# Designing a minibinder for an Aerococcus HAD hydrolase

The target is an Aerococcus HAD hydrolase of family IA, variant 3.

Target sequence: MIQAVGWDLDDTLYDRNLPYLAVYQYMEENVVETGIDFDTFNYFYQMNSDIEFRRYTDGRASVDQYRNNRVLMTYAQFGYTIKKKDAILFNQKYEEAKEGIVLRPGAKACLDLLRDAGVQKFLLTNGPAQQAHKIDLLGLEDYFGEENTFISSQLGTAKPALEIFQKVEERLDLNPATSLYIGDNYEADMLGASNAGWQGLFLNVHHKEAADIDEQFVTCQDMEEVYDFFSQAEFN

Starting binder, the first template: SFSRSDYTEEDFKKENLQKTISRLEKELKGQPAQEKFLSLLKKGDREAARNYLFMNEDDFTDDQLLVFAKLIRAAQ

A model of the two together, with the target as the first chain:
Amino acid sequence: MIQAVGWDLDDTLYDRNLPYLAVYQYMEENVVETGIDFDTFNYFYQMNSDIEFRRYTDGRASVDQYRNNRVLMTYAQFGYTIKKKDAILFNQKYEEAKEGIVLRPGAKACLDLLRDAGVQKFLLTNGPAQQAHKIDLLGLEDYFGEENTFISSQLGTAKPALEIFQKVEERLDLNPATSLYIGDNYEADMLGASNAGWQGLFLNVHHKEAADIDEQFVTCQDMEEVYDFFSQAEFN
Amino acid sequence: SFSRSDYTEEDFKKENLQKTISRLEKELKGQPAQEKFLSLLKKGDREAARNYLFMNEDDFTDDQLLVFAKLIRAAQ
Repeated sequence: MIQAVGWDLDDTLYDRNLPYLAVYQYMEENVVETGIDFDTFNYFYQMNSDIEFRRYTDGRASVDQYRNNRVLMTYAQFGYTIKKKDAILFNQKYEEAKEGIVLRPGAKACLDLLRDAGVQKFLLTNGPAQQAHKIDLLGLEDYFGEENTFISSQLGTAKPALEIFQKVEERLDLNPATSLYIGDNYEADMLGASNAGWQGLFLNVHHKEAADIDEQFVTCQDMEEVYDFFSQAEFN
Repeated sequence: SFSRSDYTEEDFKKENLQKTISRLEKELKGQPAQEKFLSLLKKGDREAARNYLFMNEDDFTDDQLLVFAKLIRAAQ
């Protein structure tokens, strides 16, 4: 029986990797059509980023040089010499793409199912206070507000520490035995929730091997499987 | 909230590194990525701290990135 459902935010309700794809697609369509597949482009982009980040942390480059050079070097590796203004545009579009995050397919349907069933919902996320901005970005205002949003920096403790789960439990008057927590991080989310006596639903979007997942957790590969689980669950 | 303007060039001198790390540990309590980075640097593992910051850059604010890069530099 499930009376309350807690949600992790990052990589659970949305995919953190989509901004890189969005910027790559923008550049292919609007600046320079290279024809390179995204995975190949991104592999070298990340490699060049590592090279330039080392220069930056060694004091041999400014942060602006780091951010521009990683773009310039990547295009140059594929035979394209773009201008500094185009690297600046790339970085601007990346920052914009981080503001354009969208819910995982099926996440809204899961939240609607819980709301229609009268199930208590809350967010519990590790991070700085700025995590609250993502509620607005994802259009989650109808499900989560100040009263049921818990951010680790504001509580002075973080998942997987027992204390943060106990603080949420006290604030919302939760019964651990009927509280379900959903997350993608096995250690922080699943082991953290289990240690607090909560139920866990593991969203296995990083493809952890089944042999490494404790059988106590419901394991889902996507939000369609989460929805199917909720469709068969007992609430109240 | 965290602001890089609360830190001066004196805070990033090598002789002040452990003091500055301890101050940041208190200010950033409850932010696990920041705590992990500071722990690695506090132990003297500069390379692990740099790699962690790079691999997890999106978990840090711009102000945090700028301060932490200066700490890595100071740890040289």

All structures and effects described here are computed predictions, not measurements, and real binding may differ.

## Around target Phe53 and Pro128

Design 1. Does R50G + R73Y favour or disfavour binding?

Prediction: It strongly disfavours binding. In the template, Arg50 of helix 3 forms a salt bridge with target Asp50 and lies against Phe53, Arg54 and Thr57. Binder Arg73 in helix 4 hydrogen-bonds to the backbone of target Tyr56. Glycine cannot replace arginine's charge or bulk and may loosen the helix, but the variant has no reliable placement, so its contacts are unknown.

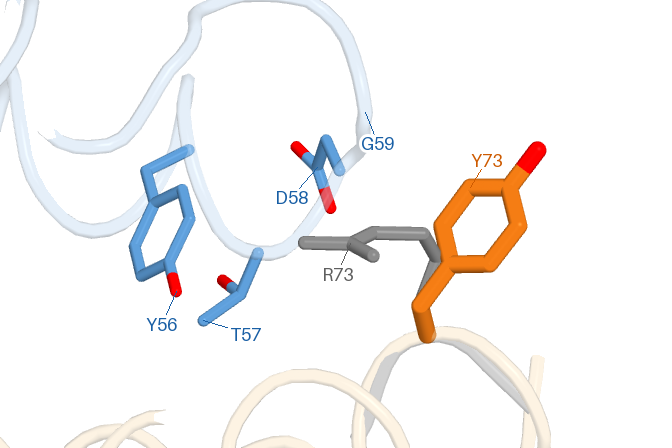
R73Y near target Tyr56, Thr57, Asp58 and Gly59, with the old side chain gray, the new one orange and target residues blue. Throughout, dashed lines are the polar contacts of just the one model drawn; the text goes by what most predictions agree on, which may be fewer bonds.

Design 2. What happens to binding in the Q31D + D62K variant?

Prediction: It likely goes down. In the binder's loop, Gln31 rests on target Pro128 and Ser153, whereas aspartate reaches only Gly127. Binder Asp62 pairs with target Arg67, and lysine turns that attraction into a probable repulsion.

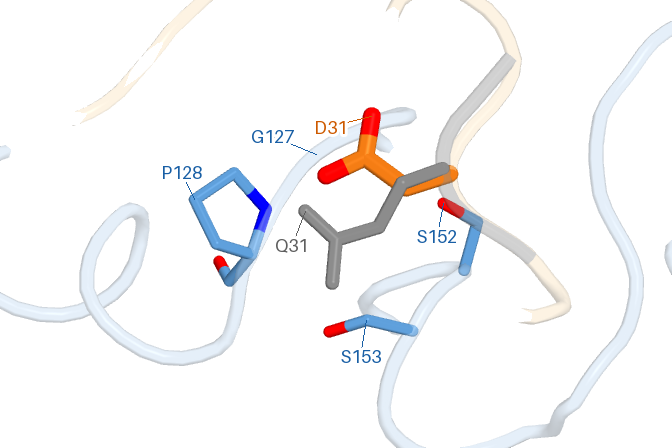
Q31D beside target Gly127, Pro128, Ser152 and Ser153.

Design 3. How does F54Y + E57S bind compared with the template?

Prediction: It binds more weakly. On helix 3, Tyr54 keeps phenylalanine's packing against target Ser49, Asp50 and Phe53 and adds backbone hydrogen bonds to Gln46 and Asp50. The short Ser57, however, loses glutamate's hydrogen bond to target Tyr66. Binder Arg50 also switches from target Asp50 to Asp58. These changes may outweigh the new bonds.

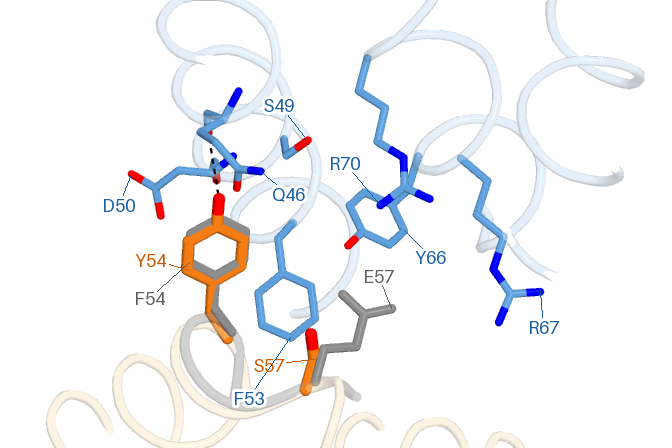
F54Y + E57S among target Gln46, Asp50, Phe53 and Tyr66.

Design 4. Is binding gained or reduced with P32H + R50F?

Prediction: Reduced. His32 keeps proline's contacts with target Asn126 and Ala158 and adds a hydrogen bond to Asn126, though neighbouring Gln31 loses its packing. Binder Phe50 covers the same three residues as arginine but cannot pair with target Asp50, which suggests that bulk alone is insufficient here.

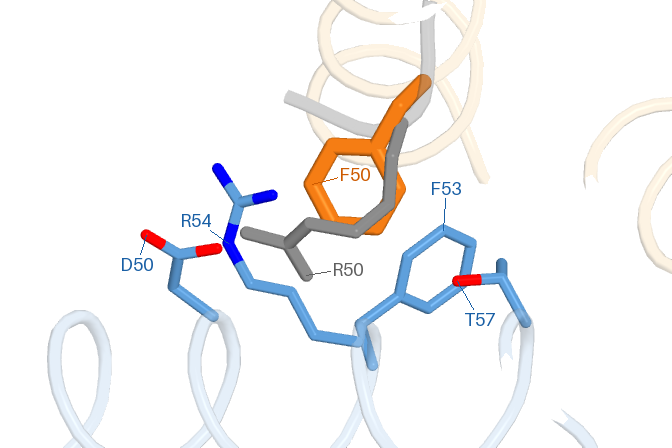
R50F against target Asp50, Phe53, Arg54 and Thr57.

## Polar contacts of helices 3 and 4

Design 5. Consider D62E + I72V. Does it raise, lower or preserve binding?

Prediction: It raises it, and this design becomes the template. Both helix 4 substitutions keep their partners: Glu62 pairs with target Arg67, and Val72 rests on target Thr57. Glutamate has more reach and suits helices better than aspartate, but the contacts themselves do not explain the gain.

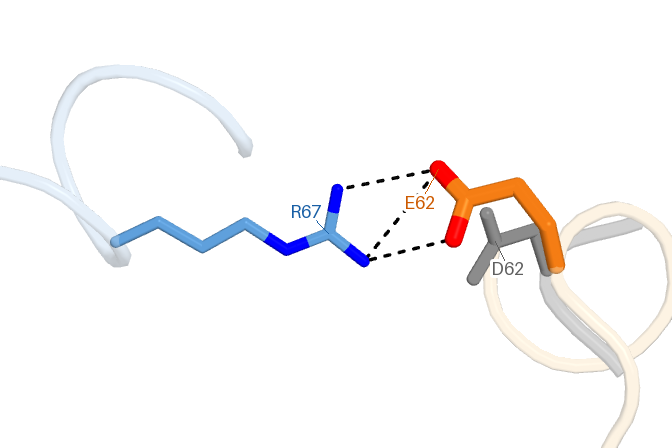
D62E beside target Arg67.

Design 6. Does binding drop with E57K + R73E?

Prediction: Yes, it drops steeply. Binder Lys57 leaves target Tyr66 for a salt bridge with Asp50 and contact with Phe53. Binder Glu73 only grazes target Gly59, where arginine packed. The binder shifts and its loop loses contacts with target Ser153, so the new salt bridge may come at the expense of the wider fit.

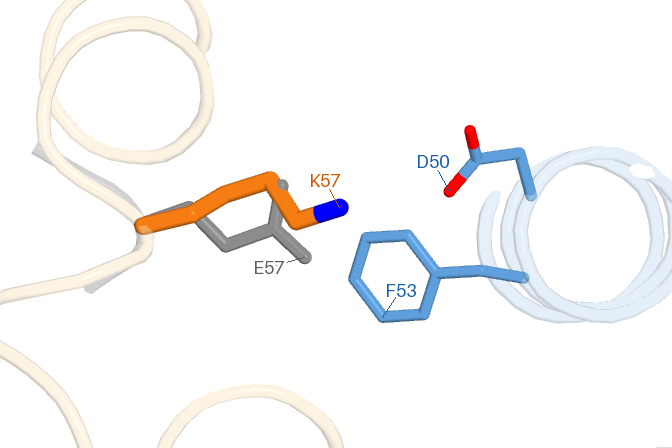
E57K near target Asp50 and Phe53, with the old binder laid onto the new pose.

Design 7. Does E47L + D58E favour or disfavour binding?

Prediction: It strongly disfavours binding. On helix 3, Leu47 gives up glutamate's salt bridge with target Arg54 and finds no lasting partner. Binder Glu58 keeps aspartate's hydrogen bond to target Tyr20 but trades Tyr94 for a salt bridge and backbone bond with Arg16. That exchange apparently fails to offset the losses.

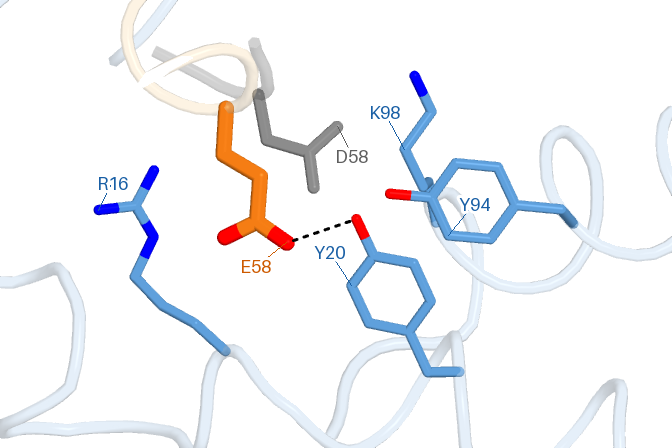
D58E among target Arg16, Tyr20, Tyr94 and Lys98.

## The loop and helix 4

Design 8. What happens to binding in the Q31F + P32R variant?

Prediction: It likely falls a long way. Binder Phe31 makes no steady contact, giving up target Pro128 and Ser153, while Arg32 keeps target Ala158 but loses Asn126. Two bulky side chains may be too much for this loop to seat properly.

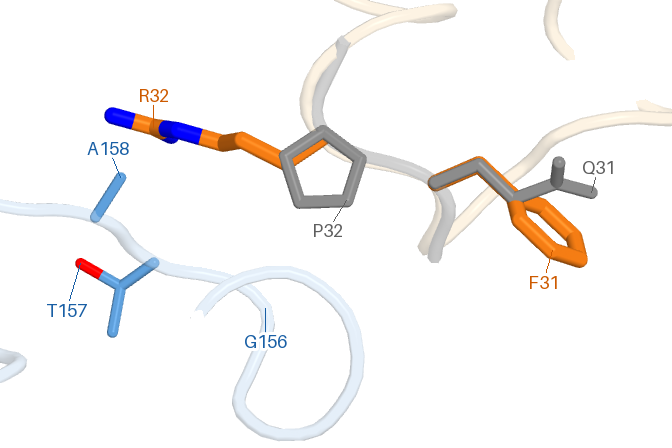
Q31F + P32R near target Gly156, Thr157 and Ala158, with the old binder laid onto the new pose.

Design 9. How does E62D + L66H bind compared with the template?

Prediction: It binds about as well, and the template stays. Binder Asp62 still pairs with target Arg67. In helix 4, His66 gives up leucine's packing on target Val63 and just brushes Tyr56. Unless the effects cancel, either acid serves at 62 and the Val63 contact is dispensable.

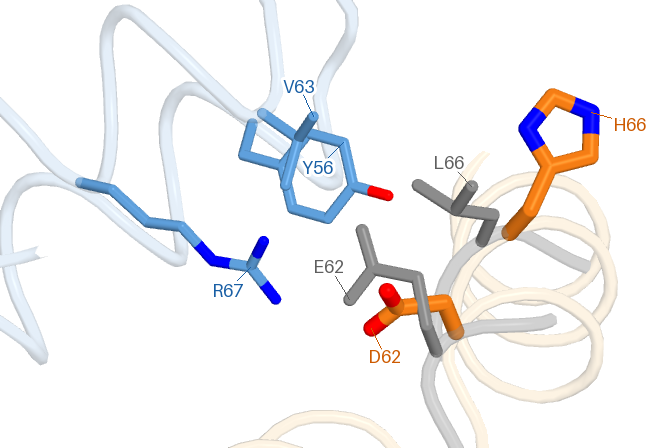
E62D + L66H near target Tyr56, Val63 and Arg67.

## Helix 3 and its neighbours

Design 10. Is binding gained or reduced with R50I + F54Y?

Prediction: Greatly reduced. Binder Ile50 touches only target Arg54, losing arginine's bonds to Asp50 and its packing on Phe53 and Thr57. Binder Tyr54 adds the same backbone bonds as in design 3. The losses at 50 are a likely cause, though tyrosine may also contribute.

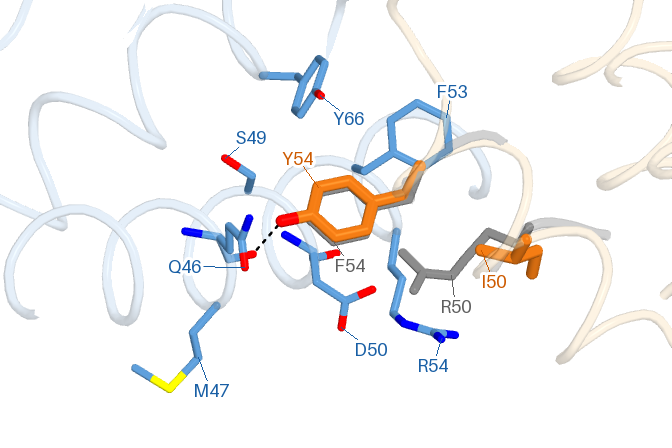
R50I + F54Y among target Gln46, Asp50, Phe53 and Arg54.

Design 11. Consider R50E + V72A. Does it raise, lower or preserve binding?

Prediction: It lowers it sharply. Binder Glu50 pairs with target Arg54 but abandons Asp50, Phe53 and Thr57, and the smaller Ala72 loses valine's hold on Thr57. Binder Arg46 also loses its salt bridge to target Asp58. One new charge pair seems a poor return for these contacts.

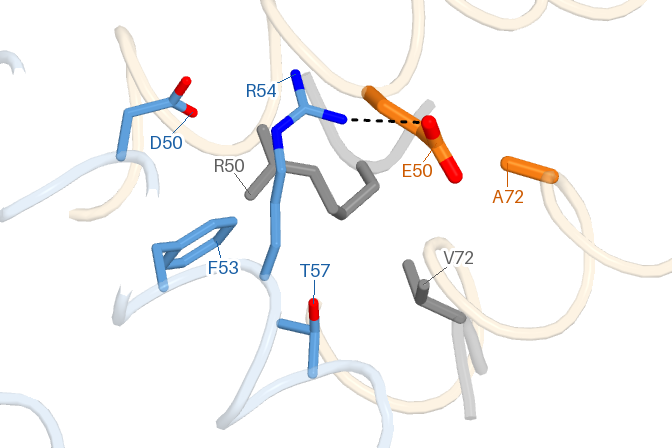
R50E + V72A around target Asp50, Phe53, Arg54 and Thr57.

Design 12. Does binding drop with E57R + A69W?

Prediction: Yes, it drops severely. In the template, Glu57 bonds to target Tyr66, near Arg67 and Arg70, and Ala69 of helix 4 sits against target Tyr56. Arginine could be repelled and tryptophan could crowd the interface, but the model cannot place this variant with confidence, so both explanations are tentative.

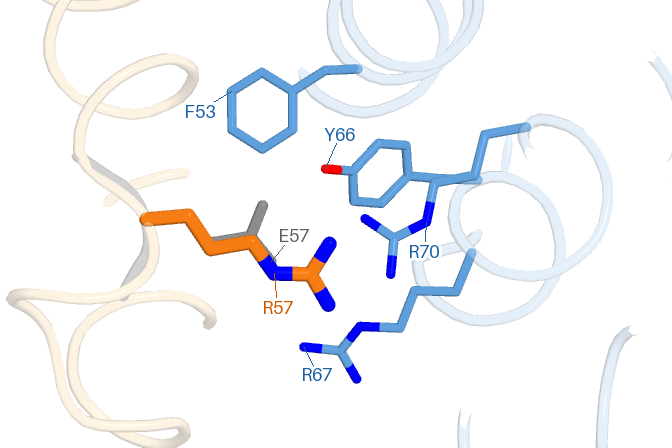
E57R near target Phe53, Tyr66, Arg67 and Arg70, with the variant laid onto the template's pose.

Design 13. Does R46L + E57R favour or disfavour binding?

Prediction: It strongly disfavours binding. On helix 3, Leu46 cannot make arginine's salt bridge to target Asp58 or its bond to the Thr57 backbone. Binder Arg57 bonds to target Gln46 instead of Tyr66. Like lysine earlier, it may be avoiding the nearby target arginines.

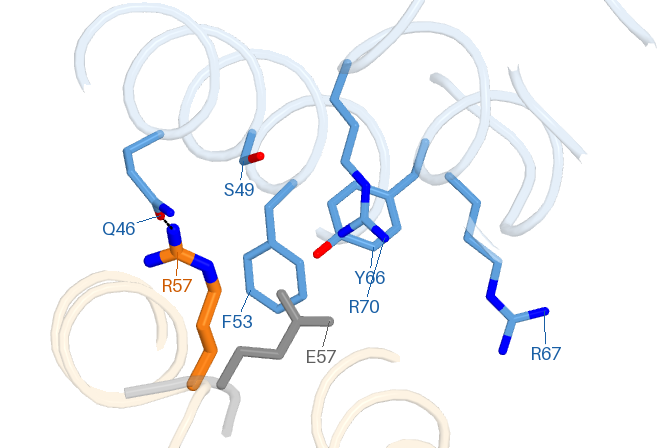
E57R among target Gln46, Tyr66, Arg67 and Arg70.

## The loop beside target Gly127 and Ser153

Design 14. What happens to binding in the K29P + P32G variant?

Prediction: It likely goes up, and this design becomes the template. Binder Pro29, like lysine, only skims target Ser153. Binder Gly32 touches target Asn126 and Ala158 more lightly than proline does, and Gln31 loses its packing on target Pro128. The contacts do not account for the gain; moving the rigid proline and adding a flexible glycine may ease the loop's shape.

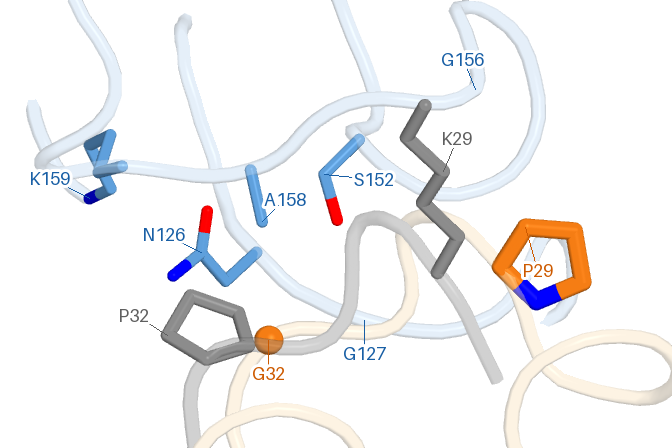
K29P + P32G near target Asn126, Ser152, Gly156 and Ala158.

Design 15. How does Q31M + L66F bind compared with the template?

Prediction: It binds more tightly, and both substitutions are kept. Where binder Gln31 only grazes the target, Met31 packs on Pro128 and makes a backbone-to-backbone hydrogen bond with Gly127. Its flexible, nonpolar chain plausibly suits the proline ring better than charged aspartate or rigid phenylalanine. Binder Phe66 leaves target Val63 and brushes Tyr56, against which binder Leu65 now packs. Either substitution could contribute.

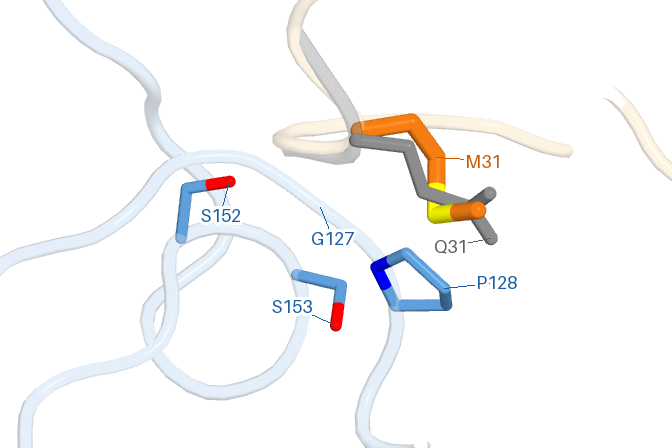
Q31M beside target Gly127, Pro128, Ser152 and Ser153.

## What this target wants

Design 15 is the best overall, with a confidently modelled interface and predicted binding far above the start. It carries K29P + Q31M + P32G + D62E + L66F + I72V.

Final binder: SFSRSDYTEEDFKKENLQKTISRLEKELPGMGAQEKFLSLLKKGDREAARNYLFMNEDDFTEDQLFVFAKLVRAAQ

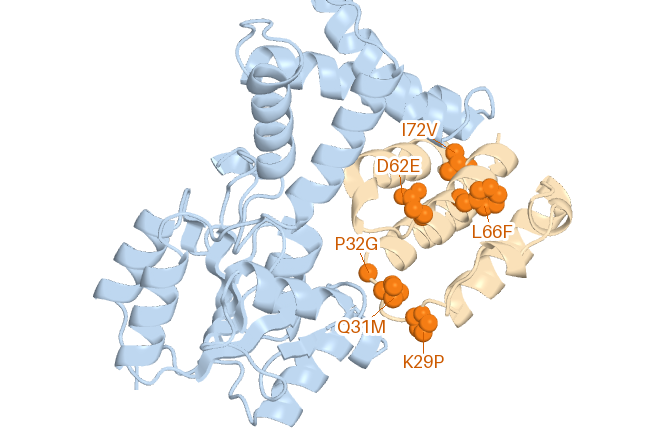
The final complex, with the target pale blue, the binder pale orange and side chains that differ from the start as orange spheres.

Because every substitution comes in a pair, preferences at single positions are inferences.

The predictions favour a nonpolar core, with binder Leu53, Phe54 and Leu65 on target Phe53, Ala69 on target Tyr56 and Val72 on target Thr57. Binder Arg50 seems especially valuable because it combines packing on this patch with a salt bridge to target Asp50.

Around the core, they favour matched charges. Binder Arg46 pairs with target Asp58, Glu47 with target Arg54, Asp59 with target Arg16 and Lys36 with target Glu187. Binder Glu57 and an acid at 62 meet target Tyr66 and Arg67, while binder Asp58 meets target Tyr94 and Lys98. In the binder's loop, the favoured sequence is Pro29, Gly30, Met31 and Gly32, with Gly30 bonding to target Ser152 and Ser153 and Met31 resting on Pro128.

The predictions argue against replacing binder Arg50 or Arg73, placing positive charge at 57 or 62, swapping the charged residues at 46 or 47 for leucine, or adding bulk at 32 or 69.